# Side-chain swaps in an antibody against a GIY-YIG domain-containing protein

The target was a GIY-YIG domain-containing protein from the Microgenomates group. Its site spanned strands, loops and a helical stretch rich in acidic residues.

Target sequence: MFYVYILRCSDNSLYCGQTNNLKRRVKEHNFDENKSAKYLRYKKPVILVYSEEYPTLALALKRESQIKKLTKVKKEALIASNMKPNYKFSFSGAKKVHKFGVDIAVYGGRVPTANVVYEETEKGHFEEFYSDTSTYMWFVVEGKGTFVIDDKKVEVKAKDLVVVPPKKRIHYFGKMKMVLCVTPAWDEKNEHHVRDISLEESPHD

Starting antibody Fv: VH: QVQLVQSGAEVKKPGASVKVSCKASGYTITYYIFHWVRQAPGQGLEWIGKILEYSGHTHFNQKFEDRATLTVDRSTSTVYMELSSLRSEDTAVYYCAKQKRSGFFYWGQGTTVTVSS VL: DIQMTQSPSSLSASVGDRVTITCRTSGNLFKYLAWYQQKPGKAPKLLIYNANKLADAVPSRFSGSGSGTDYTLTISSLQPEDFATYYCQHAEGREWTFGGGTKVEIK

All structures and outcomes here were predicted, and none came from a binding experiment. Residues are numbered sequentially along each chain, and each candidate was built on, and compared with, the best design so far.

## Heavy-chain p.Ile33Thr and p.Tyr54Asp

Heavy-chain Ile33 lay against target Asp196, Ile197 and Ser198, while heavy-chain Tyr54 met target Phe100. The swaps were expected to hurt and were dropped. Thr33 hydrogen-bonded to target Asp196 and Asp54 to target His98, but these bonds probably did not repay the lost packing.

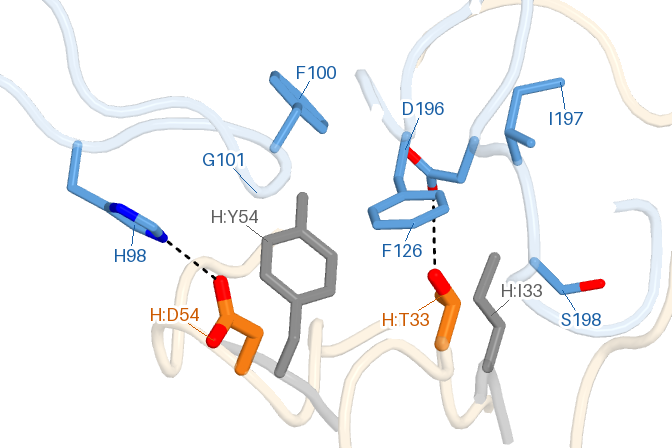
Heavy-chain p.Ile33Thr and p.Tyr54Asp near target His98, Phe100 and Asp196, with old side chains gray, new ones orange and target residues blue. Only one of the repeated predictions is pictured each time, with dashes for its possible hydrogen bonds; the text follows the consensus of the predictions, so the two can differ.

## Heavy-chain p.Leu52Trp and light-chain p.Phe30Asp

Heavy-chain Leu52 touched target Asp196, and light-chain Phe30 rested on target Tyr130, Arg169 and Val194. Far inferior by the score, this candidate was discarded. It could not be placed reliably, so crowding by tryptophan and loss of the phenyl ring's packing remained conjectures.

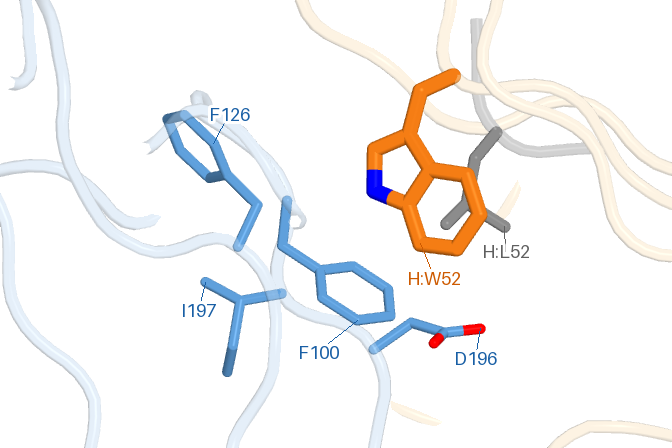
Heavy-chain p.Leu52Trp near target Phe100 and Asp196.

## Heavy-chain p.Tyr54Asn and p.Arg101Tyr

Heavy-chain Tyr54 contacted target Phe100, and heavy-chain Arg101 formed a salt bridge with target Glu201. The candidate was superior by the score and became the best design so far.

Asn54 had no lasting contact, whereas Tyr101 lay against target Glu201 and made a backbone hydrogen bond with it. Heavy-chain Tyr31 and Tyr32 gained contacts with target Gly101 and Leu199, respectively. A ring may have suited this spot better than a flexible charged chain, although neither swap was tested alone.

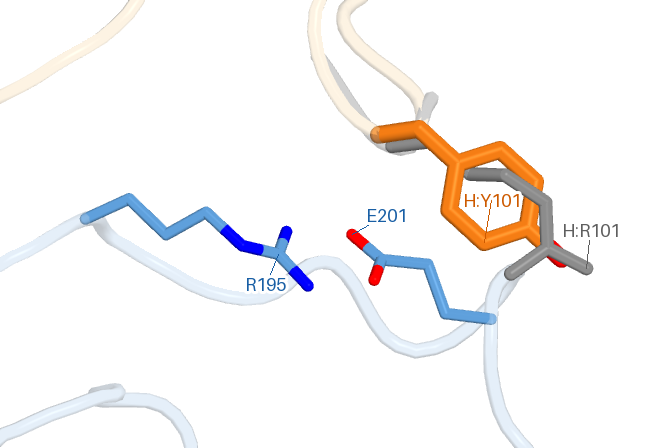
Heavy-chain p.Arg101Tyr near target Arg195 and Glu201.

## Heavy-chain p.Tyr32Asn and p.Tyr101Phe

Heavy-chain Tyr32 leaned on target Leu199 and Glu200, and heavy-chain Tyr101 on target Glu201. The score hardly moved, and neither swap was kept. Phe101 preserved both interactions with Glu201, suggesting that the hydroxyl was dispensable. Asn32 lost steady contact, and heavy-chain Tyr31 lost its backbone hydrogen bond to target Leu199.

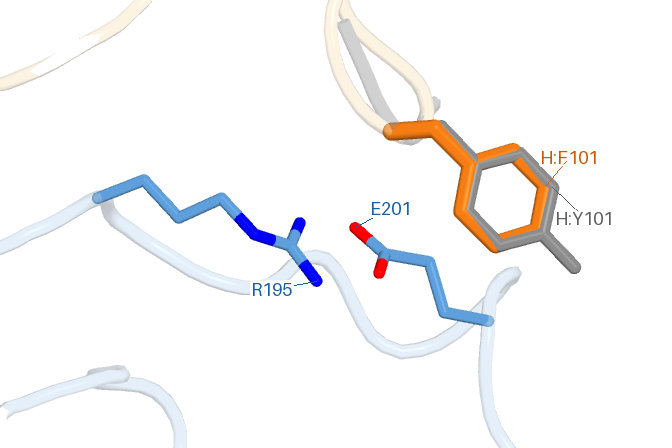
Heavy-chain p.Tyr101Phe near target Arg195 and Glu201.

## Heavy-chain p.Tyr101Trp and light-chain p.Gly93Phe

Heavy-chain Tyr101 engaged target Glu201, while light-chain Gly93 hydrogen-bonded to target Val194, backbone to backbone. The pair was expected to hurt greatly and was rejected. No dependable complex emerged. Either larger side chain might have clashed, or the light-chain loop might have needed glycine's flexibility.

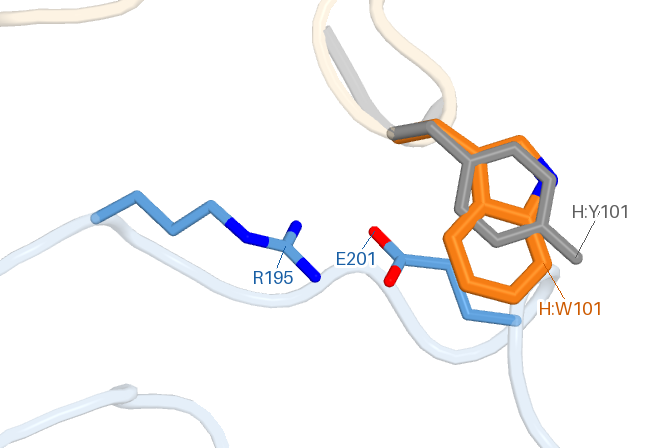
Heavy-chain p.Tyr101Trp near target Arg195 and Glu201.

## Heavy-chain p.Thr30Asn, p.Tyr32Gln and p.Ser55Asp

In the heavy chain, Thr30 grazed target Leu199, Tyr32 contacted target Leu199 and Glu200, and Ser55 had no regular partner. Together the swaps were expected to help, and this candidate became the best design so far.

Gln32 hydrogen-bonded to target Ser198, Asn30 still grazed Leu199, and Asp55 stayed free. Heavy-chain Tyr31 lost its packing against Leu199 but kept the backbone bond. Glutamine's amide suits a serine partner and may have contributed, but its share could not be isolated.

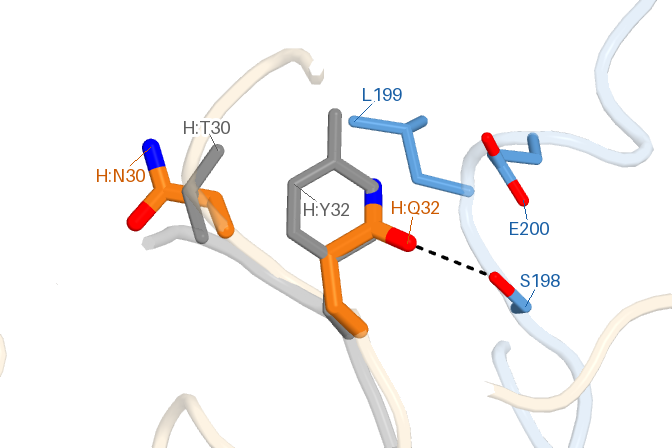
Heavy-chain p.Tyr32Gln and p.Thr30Asn near target Ser198, Leu199 and Glu200.

## Heavy-chain p.Tyr31Pro and p.Tyr101Asp, light-chain p.Tyr32Val

Heavy-chain Tyr31 touched target Gly101, Lys123 and Phe126 and bonded to Leu199, while heavy-chain Tyr101 met target Glu201. Light-chain Tyr32 hydrogen-bonded to target Glu128, Arg169 and Arg195. By the score, the candidate was far inferior, and it was set aside.

Its placement was uncertain, but each swap had a plausible cost. Proline cannot donate a backbone hydrogen bond, aspartate could repel Glu201, and valine lacks tyrosine's reach and hydroxyl.

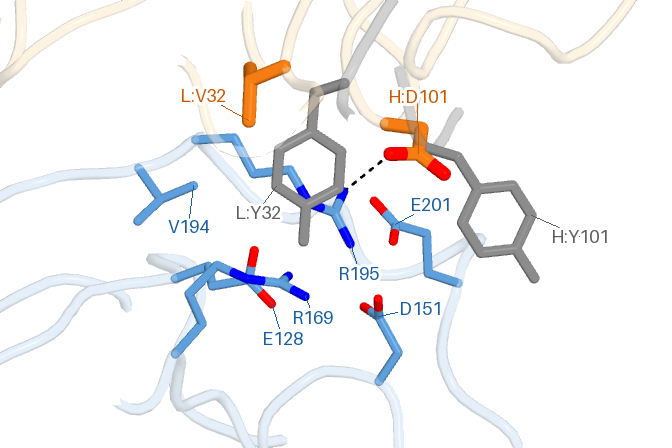
Light-chain p.Tyr32Val and heavy-chain p.Tyr101Asp near target Glu128, Arg169, Arg195 and Glu201.

## Heavy-chain p.Gln32Leu and p.His57Lys, light-chain p.Arg94Tyr

Heavy-chain Gln32 bonded to target Ser198, heavy-chain His57 lacked a stable contact, and light-chain Arg94 lay against target His193. The candidate scored about level and was not adopted. Leu32 met target Glu200, Lys57 brushed Phe100, and Tyr94 retained His193. New packing, including heavy-chain Asn30 and Tyr31 against target Leu199, perhaps offset the lost hydrogen bond.

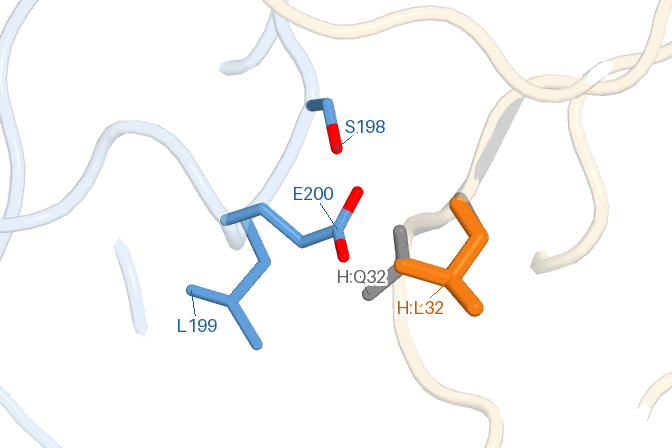
Heavy-chain p.Gln32Leu near target Ser198 and Glu200.

## Heavy-chain p.Glu53Thr and light-chain p.Arg94Tyr

Heavy-chain Glu53 had no persistent partner, and light-chain Arg94 contacted target His193. Expected neither to help nor to hurt, the swaps were left behind. Thr53 remained free and Tyr94 kept His193. Heavy-chain Tyr31 traded packing against target Gly101 for Leu199, and heavy-chain Gln32 lost its bond to target Ser198, suggesting that this bond was not decisive.

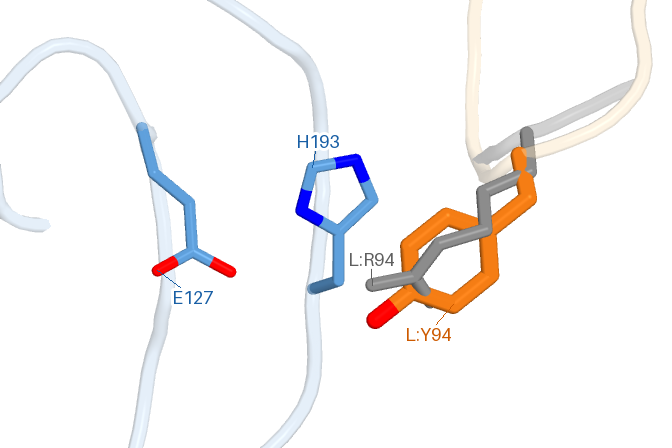
Light-chain p.Arg94Tyr near target Glu127 and His193.

## Light-chain p.Asn52Asp and p.Arg94Tyr

Light-chain Asn52 made no lasting contact, while light-chain Arg94 touched target His193. The score was essentially unchanged, so the best design so far stood. Asp52 found no partner and Tyr94 rested on His193, a contact that apparently needed no positive charge.

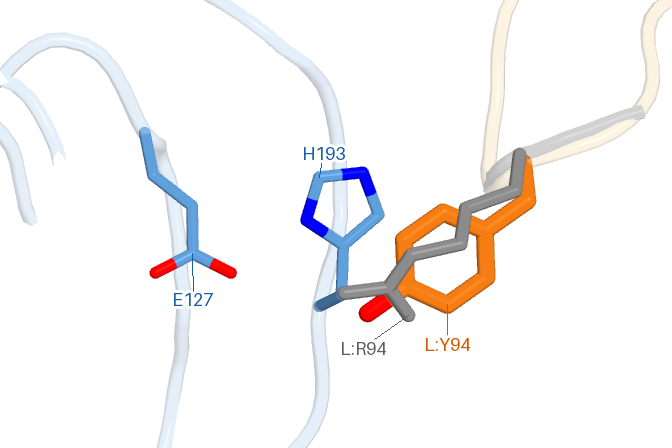
Light-chain p.Arg94Tyr beside target Glu127 and His193.

## Heavy-chain p.Thr28Asp and p.Gln32Leu, light-chain p.Arg94Tyr

Heavy-chain Thr28 skimmed target Leu199, heavy-chain Gln32 bonded to target Ser198, and light-chain Arg94 met target His193. The result was a near tie, and nothing was carried forward.

Asp28 lost touch with the target, Tyr94 kept His193, and heavy-chain Leu32 and Lys98 pressed against target Glu200. Heavy-chain Tyr31 again shifted its packing from target Gly101 to Leu199. Gains and losses seemed to cancel.

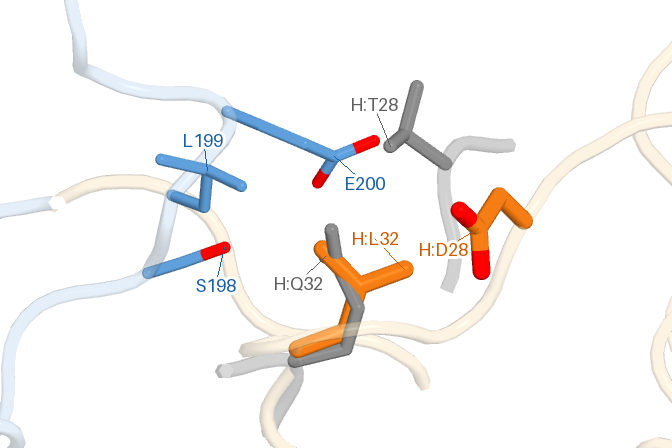
Heavy-chain p.Gln32Leu and p.Thr28Asp near target Ser198, Leu199 and Glu200.

## Heavy-chain p.Leu52Ala and p.Tyr106Gln

Heavy-chain Leu52 lay against target Asp196, and heavy-chain Tyr106 brushed target Glu200. These swaps made little difference to the score and were not retained. Neither new residue held a contact. Compensation may have come from heavy-chain Tyr31 and Gln32 meeting target Leu199 and Glu200, respectively, and heavy-chain Asp55 bonding to the backbone of target Phe100.

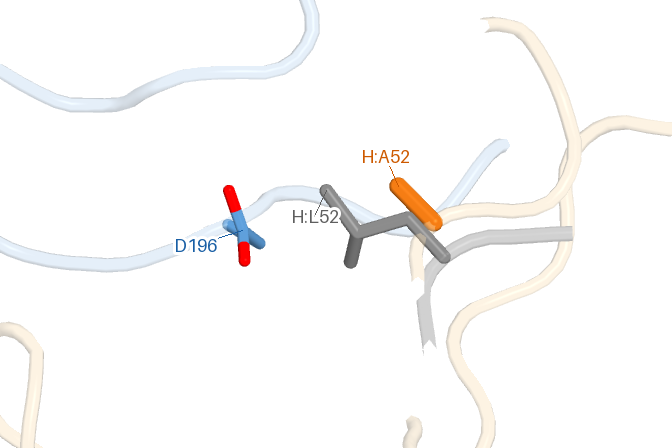
Heavy-chain p.Leu52Ala near target Asp196.

## Heavy-chain p.His59Arg and p.Tyr101Lys

Heavy-chain His59 scarcely reached target Asp196, while heavy-chain Tyr101 engaged target Glu201. The candidate proved far inferior by the score and was dropped.

Arg59 formed salt bridges with target Glu127 and Asp196 and a hydrogen bond with His193. Lys101 still touched Glu201 but lacked the backbone bond. Heavy-chain Gln32 lost target Ser198, heavy-chain Lys100 lost target Glu200, and light-chain Tyr32 lost packing against target Glu128. These scattered losses probably outweighed the new charge pairs.

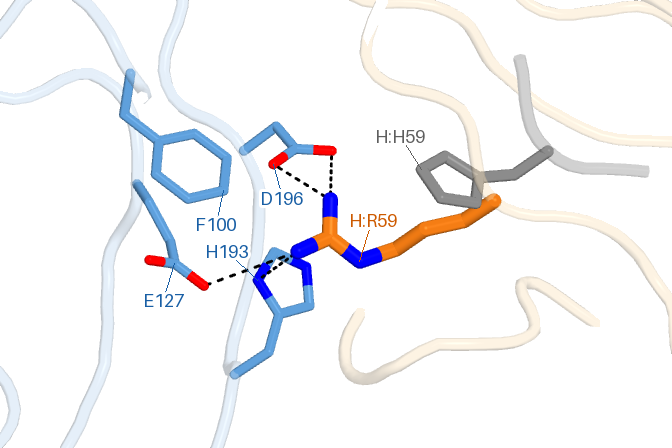
Heavy-chain p.His59Arg near target Glu127, His193 and Asp196.

## Heavy-chain p.Lys100Pro and p.Tyr101Leu

Heavy-chain Lys100 and Tyr101 rested on target Glu200 and Glu201, respectively. The swaps were expected to hurt severely and were discarded. No trustworthy arrangement was available to explain why, though proline might have distorted the loop, and leucine lacks a flat ring.

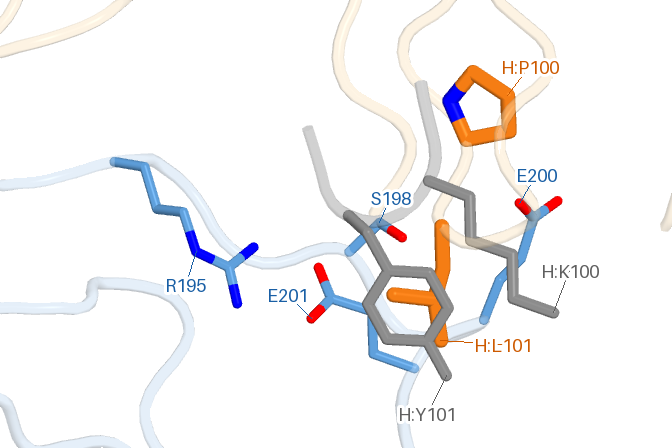
Heavy-chain p.Tyr101Leu and p.Lys100Pro near target Glu200 and Glu201.

## The resulting design

The best design overall carried heavy-chain p.Thr30Asn, p.Tyr32Gln, p.Tyr54Asn, p.Ser55Asp and p.Arg101Tyr. It was far superior to the start by the score, and its interface was predicted with moderate confidence.

Final sequence: VH: QVQLVQSGAEVKKPGASVKVSCKASGYTINYQIFHWVRQAPGQGLEWIGKILENDGHTHFNQKFEDRATLTVDRSTSTVYMELSSLRSEDTAVYYCAKQKYSGFFYWGQGTTVTVSS VL: DIQMTQSPSSLSASVGDRVTITCRTSGNLFKYLAWYQQKPGKAPKLLIYNANKLADAVPSRFSGSGSGTDYTLTISSLQPEDFATYYCQHAEGREWTFGGGTKVEIK

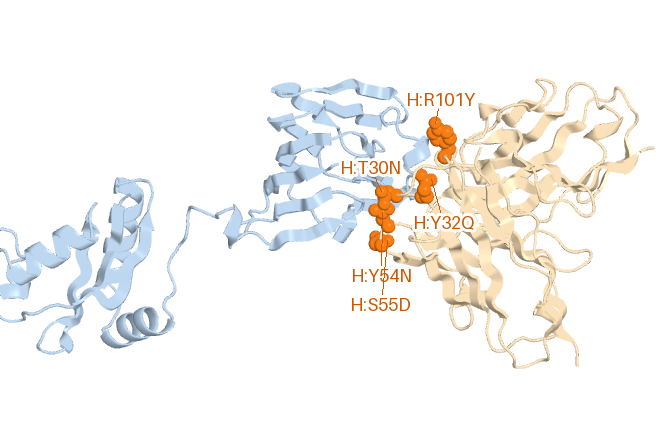
The final complex, with the target pale blue, the binder pale orange and side chains changed from the start as orange spheres.

## What this target wants from a binder

The predictions favored aromatic packing and backbone hydrogen bonds along target His193 to Glu201 and its neighbors. Heavy-chain Tyr31 and light-chain Phe30, Tyr32 and Gly93 supplied much of this, together with tyrosine or phenylalanine at heavy-chain 101. Heavy-chain Ile33 and Lys100 added packing, Gln99 bonded to the target backbone, and Lys50 and Lys98 paired with target Asp196 and Glu200. Heavy-chain 32 accepted glutamine or leucine, and light-chain 94 arginine or tyrosine.

The predictions disfavored combinations that removed the central aromatic rings or heavy-chain Ile33, enlarged heavy-chain 52 or light-chain 93, or put proline into contact loops, although no swap was tested singly. Even at this acidic site, extra salt bridges did not rescue a design that gave up established contacts.